# Nanobody mutations against a clan AA aspartic protease

The target is a clan AA aspartic protease from Armatimonas sp., or possibly one domain of it.

Target sequence: MRISGSVSALSAEVTLSLVLSAGNRRDVAFVVDTGFLGALALPEADLERLGWRVFGQTEATLADGSSCTTLVYEARVAWGEGVLRVAALAMGDRPLLGTALLEECHLGIDFTEGGTVQITPLTR

Starting nanobody, numbered sequentially: EVQLVESGGGLVQAGESLRLSCAASGSTLDFERSGWYRQPPGKQREGVAAIGRRGITKYAESVKGRFAISKANAKNTVYLQMNSLRPEDTAVYYCKVLYLIQDYWGQGTQVTVSS

Computed backbone of the complex, before any changes:
């Protein structure tokens, strides 16, 4: 498994293939955010259009240190040769990929315009 | 909701082996993290072994080299192979899995190791 992307305006982005509730796939660019401890975050309006079901609620810590309650969707992502089910938090104004999805992976980023972003598994 | 059923516990003599199983109800699920904990008589629950989504394992020092955690994702099952058992391994063993944002715990299975 290898997830690839590029740096644009110092933002490290990768494209994930989302598996929608109807079974079709949609490619979405995610900003890699090592300060976000969840798996995925997407704007609520985007999540409402993807057809995934609501799993529950959680508290999320905002950049100013405050917390808010947000909905958690049961997301489906093509990941390697399979499909993972991960939590997607309904928050923010752009899609984020966090450290829960990066667990047991190596993240490599060349911070220059057009630079390489690579997510590869660590060995067992 | 995920429900976990542990099995494989029992009474054994020191030096013998046991294999614990933790089966999750429902369809095939890919847990982010799975593990085994134990609560010895009169003591607090302690971590024993953990396995991540990609199979990386961690062990408590007291069980390294004797216990092995594994999983069969197609069967939604996590295993703990316990070799060279000692009386101090006597405890109720609990399985724990992380699915999405929620931890789920099993009911526990008793392991008793007599000298």

All structures and outcomes here are computed predictions, not measurements.

## Design 1: glutamate in place of Thr28, arginine in place of Gln102

How do these mutations affect predicted binding?

Result: Hardly at all, so the starting nanobody remains the reference. In CDR1, Glu28 adds a backbone hydrogen bond to target Arg85, which threonine only grazes. In CDR3, Arg102 rests against target Phe55, as glutamine does.

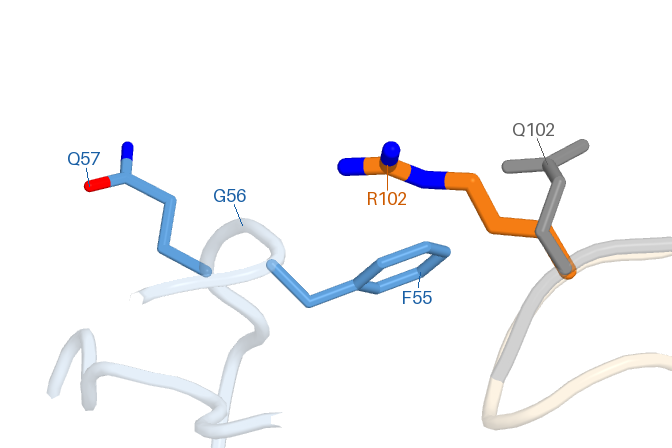
Arginine (orange) in place of Gln102 (gray), with target Phe55, Gly56 and Gln57 (blue). These views use one predicted model apiece and draw its polar contacts as dashes; the discussion ignores those that don't recur across predictions.

## Design 2: arginine in place of Gly52

Does predicted binding rise?

Result: No, it stays flat. This CDR2 arginine forms a salt bridge with target Glu103, but the binder's Arg54 loses its contacts with target Trp79 and Glu104. Gain and loss may cancel.

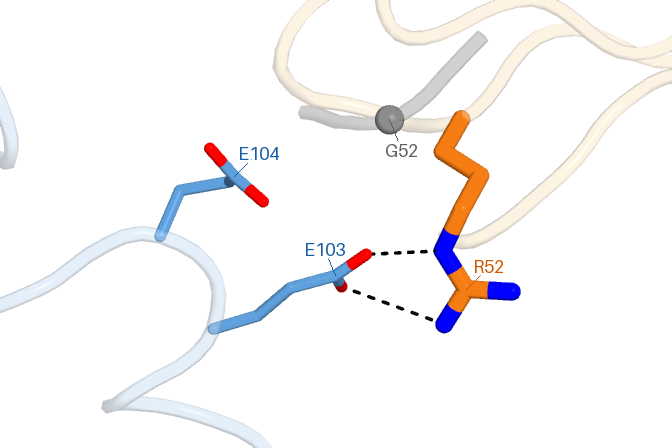
Arginine in place of Gly52, with target Glu103 and Glu104.

## Design 3: threonine in place of Arg53

What happens to predicted binding?

Result: It decreases. In CDR2, Arg53 lies against target Leu84 and hydrogen-bonds through its backbone to target Glu104. Threonine may be too short to reach the leucine, though no reliable pose emerges to check this.

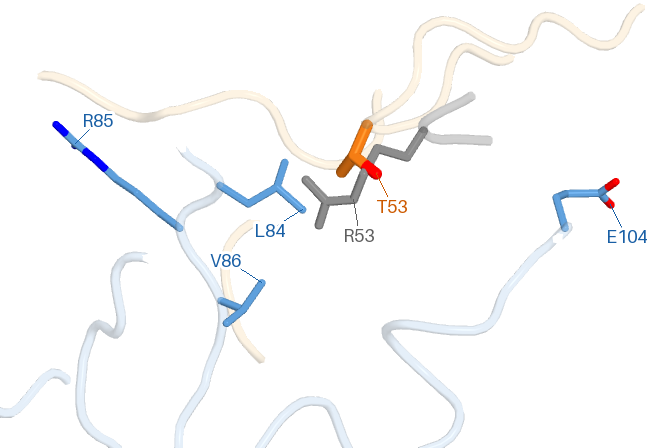
Threonine in place of Arg53, with target Leu84 and Glu104.

## Design 4: isoleucine in place of Thr28, phenylalanine in place of Tyr99

Does predicted binding go down?

Result: Yes, sharply. In CDR3, Tyr99 touches target Phe55 and hydrogen-bonds to target Glu74, a bond phenylalanine's side chain cannot make. With two mutations and no trustworthy pose, the cause stays open.

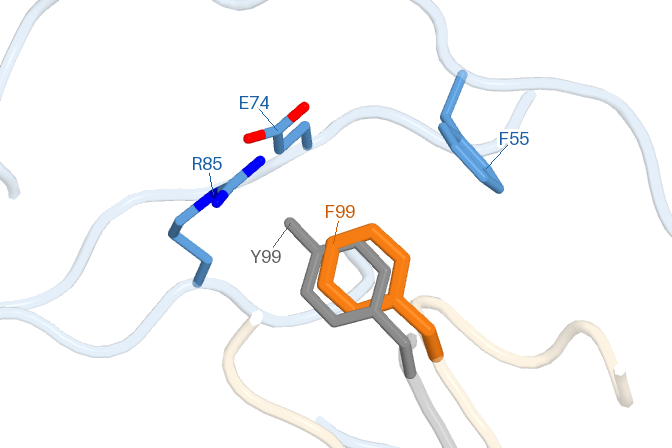
Phenylalanine in place of Tyr99, with target Phe55, Glu74 and Arg85.

## Design 5: aspartate in place of Glu32, alanine in place of Tyr99

Is this a stronger predicted binder?

Result: No, it is far weaker. Glu32, in CDR1, has no stable target contact to lose, so suspicion falls on removing the ring at 99. The pose is too uncertain to confirm it.

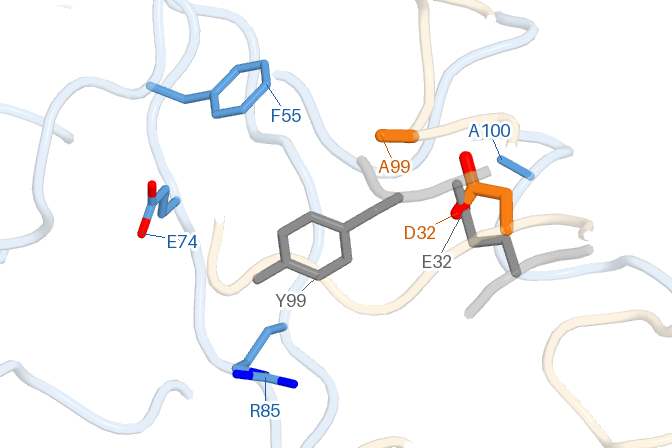
Alanine in place of Tyr99 and aspartate in place of Glu32, with target Phe55, Glu74, Arg85 and Ala100.

## Design 6: lysine in place of Leu29

How is predicted binding affected?

Result: Very little. In CDR1, leucine only brushes target Arg85, while lysine hydrogen-bonds to the backbone of target Val83. The binder's Asp30 also engages that arginine, but its Tyr99 leaves target Phe55, perhaps offsetting the gains.

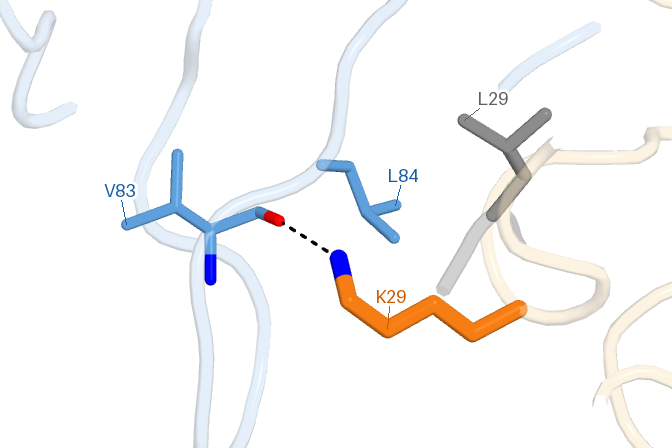
Lysine in place of Leu29, the old binder overlaid on the new pose, with target Val83 and Leu84.

## Design 7: glutamate in place of Thr28, tyrosine in place of Arg54

Does predicted binding rise?

Result: Yes, and this becomes the reference. Glu28 makes a salt bridge and a backbone hydrogen bond with target Arg85. In CDR2, Tyr54 keeps arginine's contacts with target Glu104 and Cys105, adds target Met1 and Pro121, and hydrogen-bonds to target Trp79. A ring with a polar tip seems to suit this largely nonpolar patch, though neither mutation is tested alone.

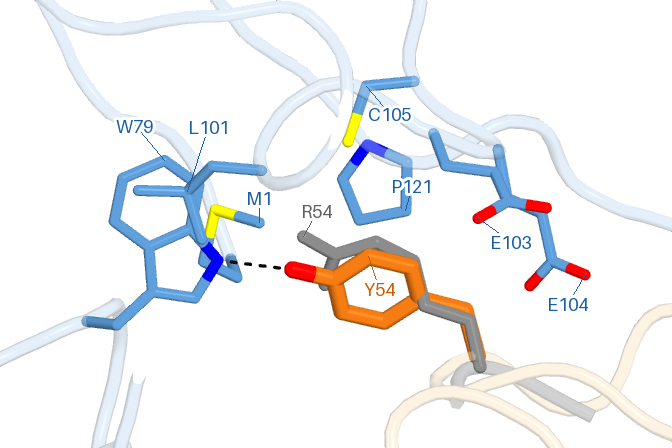
Tyrosine in place of Arg54, with target Met1, Trp79, Glu104, Cys105 and Pro121.

## Design 8: glutamine in place of Glu32, arginine in place of Gln102

What happens to predicted binding?

Result: It increases, and both mutations join the reference. Glu32 sits near the like-charged target Glu103, whereas neutral Gln32 hydrogen-bonds to it and to the backbone of target Ala100. Residue 102 still meets target Phe55. Relieved repulsion is a plausible explanation, but the mutations are not separated.

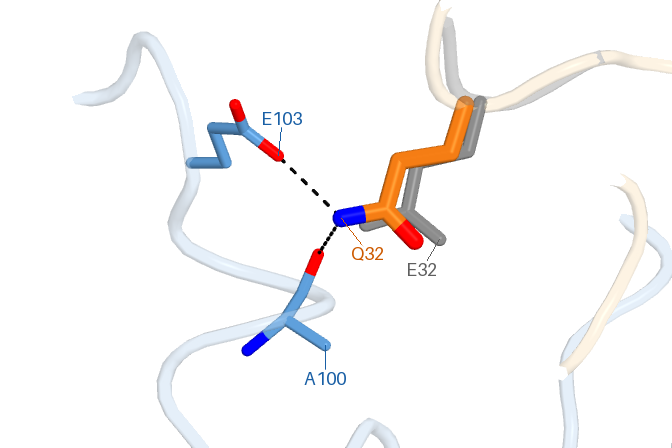
Glutamine in place of Glu32, with target Ala100 and Glu103.

## Design 9: leucine in place of Asp30, asparagine in place of Tyr54

Does predicted binding drop?

Result: Yes, it drops. In CDR1, Leu30 loses aspartate's contact with target Leu84. The smaller Asn54 holds target Glu104 and Pro121 but gives up target Met1, Cys105 and Trp79. Either loss could matter.

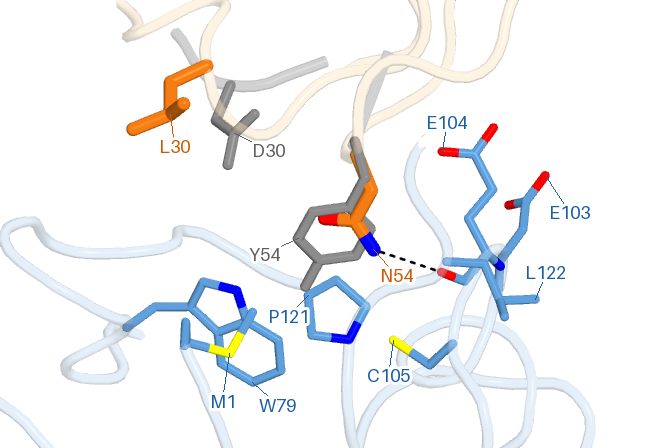
Asparagine in place of Tyr54 and leucine in place of Asp30, with target Met1, Trp79, Glu104 and Cys105.

## Design 10: phenylalanine in place of both Leu29 and Tyr99

Is this a stronger predicted binder?

Result: No, it is about level. Phe29, like leucine, only skims target Arg85. Phe99 trades target Phe55 and Glu74 for contact with that arginine. Tyrosine's hydrogen bond thus appears dispensable here, so its loss may not explain design 4.

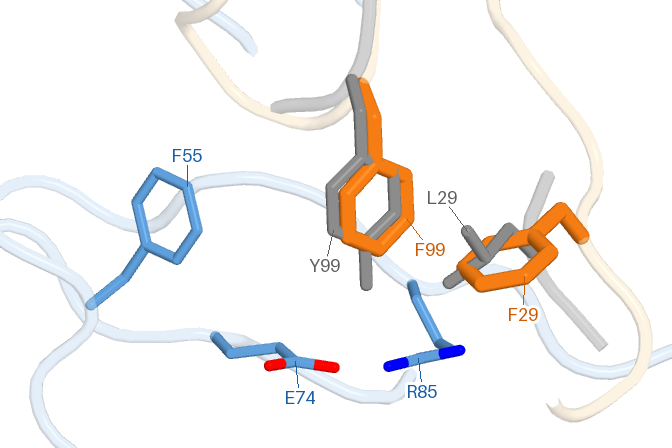
Phenylalanine in place of Tyr99 and Leu29, with target Phe55, Glu74 and Arg85.

## Design 11: tyrosine in place of Leu100

How does this affect predicted binding?

Result: Negatively. This CDR3 tyrosine keeps leucine's contacts with target Phe55, Glu74, Val86 and Ala87 and adds target Arg85. However, the binder's Tyr99 loses its bond to target Glu74, suggesting that the larger ring crowds the site.

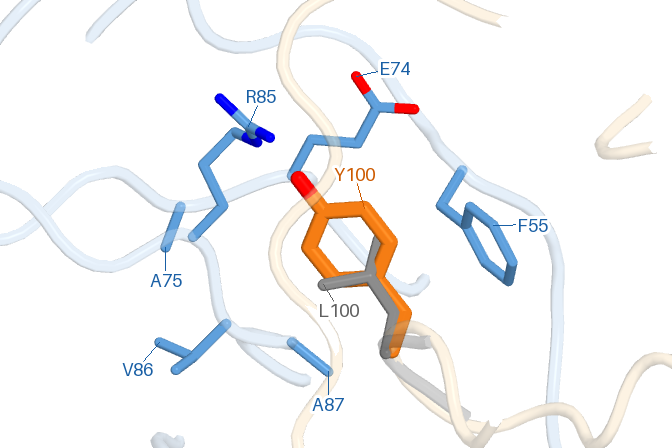
Tyrosine in place of Leu100, with target Phe55, Glu74, Arg85, Val86 and Ala87.

## Design 12: tyrosine in place of Arg102

Does predicted binding rise?

Result: No, it falls. Tyr102 keeps the contact with target Phe55 and adds a hydrogen bond to the backbone of target Gln57. The binder's Ile101, though, shifts from target Phe55 to target Thr58, which may cost more than the bond gains.

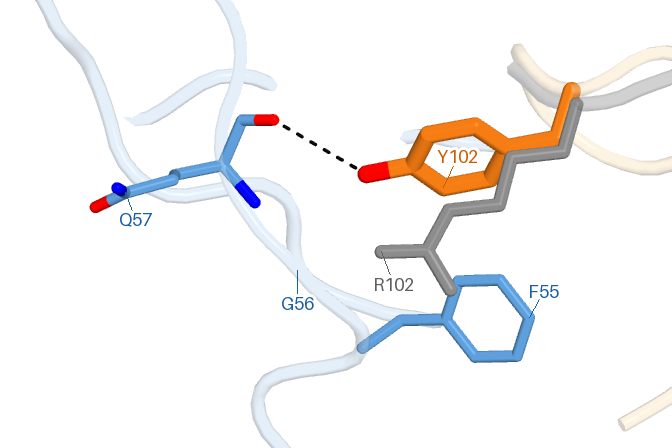
Tyrosine in place of Arg102, with target Phe55, Gly56 and Gln57.

## Design 13: histidine in place of Tyr54, methionine in place of Tyr99

What happens to predicted binding?

Result: It decreases greatly. His54 loses target Met1 and the hydrogen bond to target Trp79, while flexible Met99 finds no lasting contact. Both ends of the interface suffer, so neither mutation alone can be blamed.

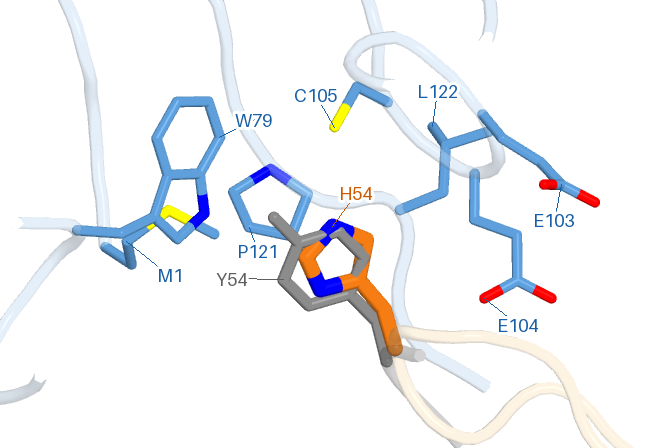
Histidine in place of Tyr54, with target Met1, Trp79, Glu104, Cys105 and Pro121.

## Design 14: proline in place of Arg53, tryptophan in place of Ile101

Does predicted binding go down?

Result: Yes, it goes down. Pro53 touches target Glu103 and Glu104 but loses target Leu84 and the backbone hydrogen bond, which proline cannot donate. In CDR3, bulky Trp101 leaves target Phe55 and Val72 for target Leu37, Gly38, Ala87 and Leu89. Either rearrangement could be responsible.

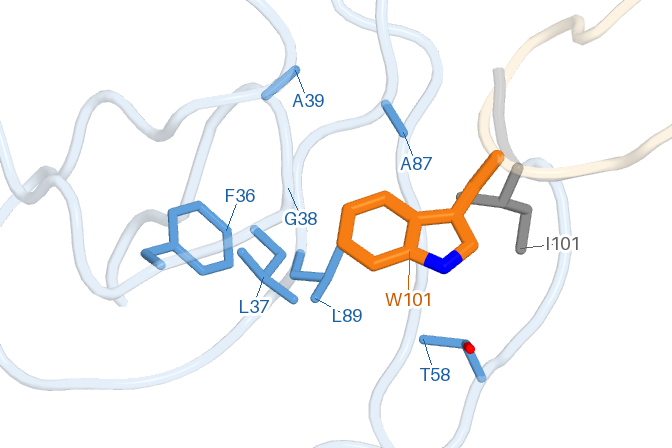
Tryptophan in place of Ile101, with target Leu37, Gly38, Ala87 and Leu89.

## Design 15: glycine in place of Tyr99

Is this a stronger predicted binder?

Result: No, it is much weaker. Glycine loses target Phe55 and Glu74, and the binder's Arg102 and Gln32 lose their respective contacts with target Phe55 and Glu103. This lone mutation suggests that the ring steadies the wider interface.

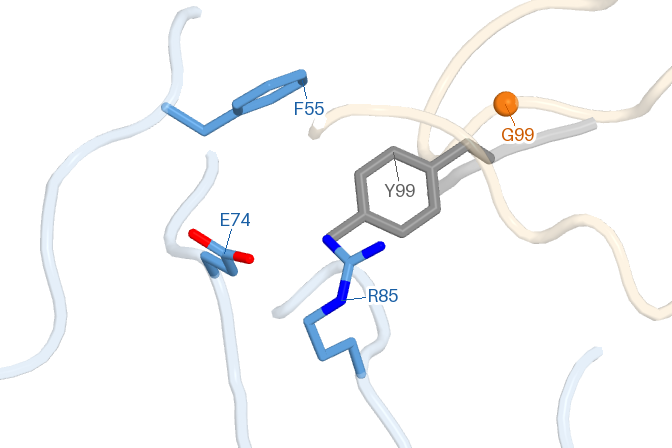
Glycine in place of Tyr99, with target Phe55, Glu74 and Arg85.

## Design 16: lysine in place of Leu29

How is predicted binding affected on the current reference?

Result: Positively, and the mutation is kept. Lys29 sits near the like-charged target Arg85, so its own contacts do not explain the gain. The benefit may be indirect: the binder's Ser27 and Asp30 gain hydrogen bonds with that arginine, and its Gln32 settles against target Ala100. Design 6 shows no such improvement, so background matters.

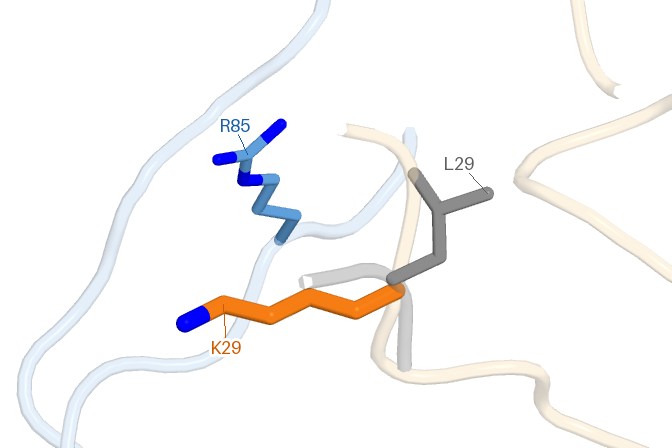
Lysine in place of Leu29, with target Arg85.

## What the target favors

Design 16 is the best overall, with a confidently modelled interface and far better predicted binding than the start. It carries the new residues Glu28, Lys29, Gln32, Tyr54 and Arg102.

Final sequence: EVQLVESGGGLVQAGESLRLSCAASGSEKDFQRSGWYRQPPGKQREGVAAIGRYGITKYAESVKGRFAISKANAKNTVYLQMNSLRPEDTAVYYCKVLYLIRDYWGQGTQVTVSS

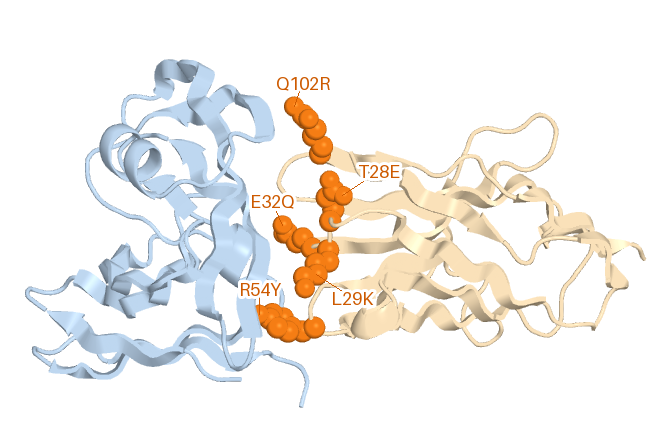
The final complex, with the target pale blue, the binder pale orange and mutated side chains as orange spheres.

In CDR3, the predictions favor an aromatic ring at 99 and the moderately sized, nonpolar Leu100 and Ile101, gathered around target Phe55 alongside Arg102. In CDR2, they favor Arg53 against target Leu84, and Tyr54 spanning target Met1, Trp79, Glu104, Cys105 and Pro121. In CDR1, they favor polar residues that hydrogen-bond with target Arg85, and neutral Gln32 beside target Glu103, which also forms a salt bridge with the binder's Arg33.

The predictions argue against removing the ring at 99, shortening Arg53, or placing tyrosine at 100 or 102. Smaller residues at 54 and tryptophan at 101 also fare poorly, though only in paired mutations. New contacts tend not to help when neighboring residues lose theirs.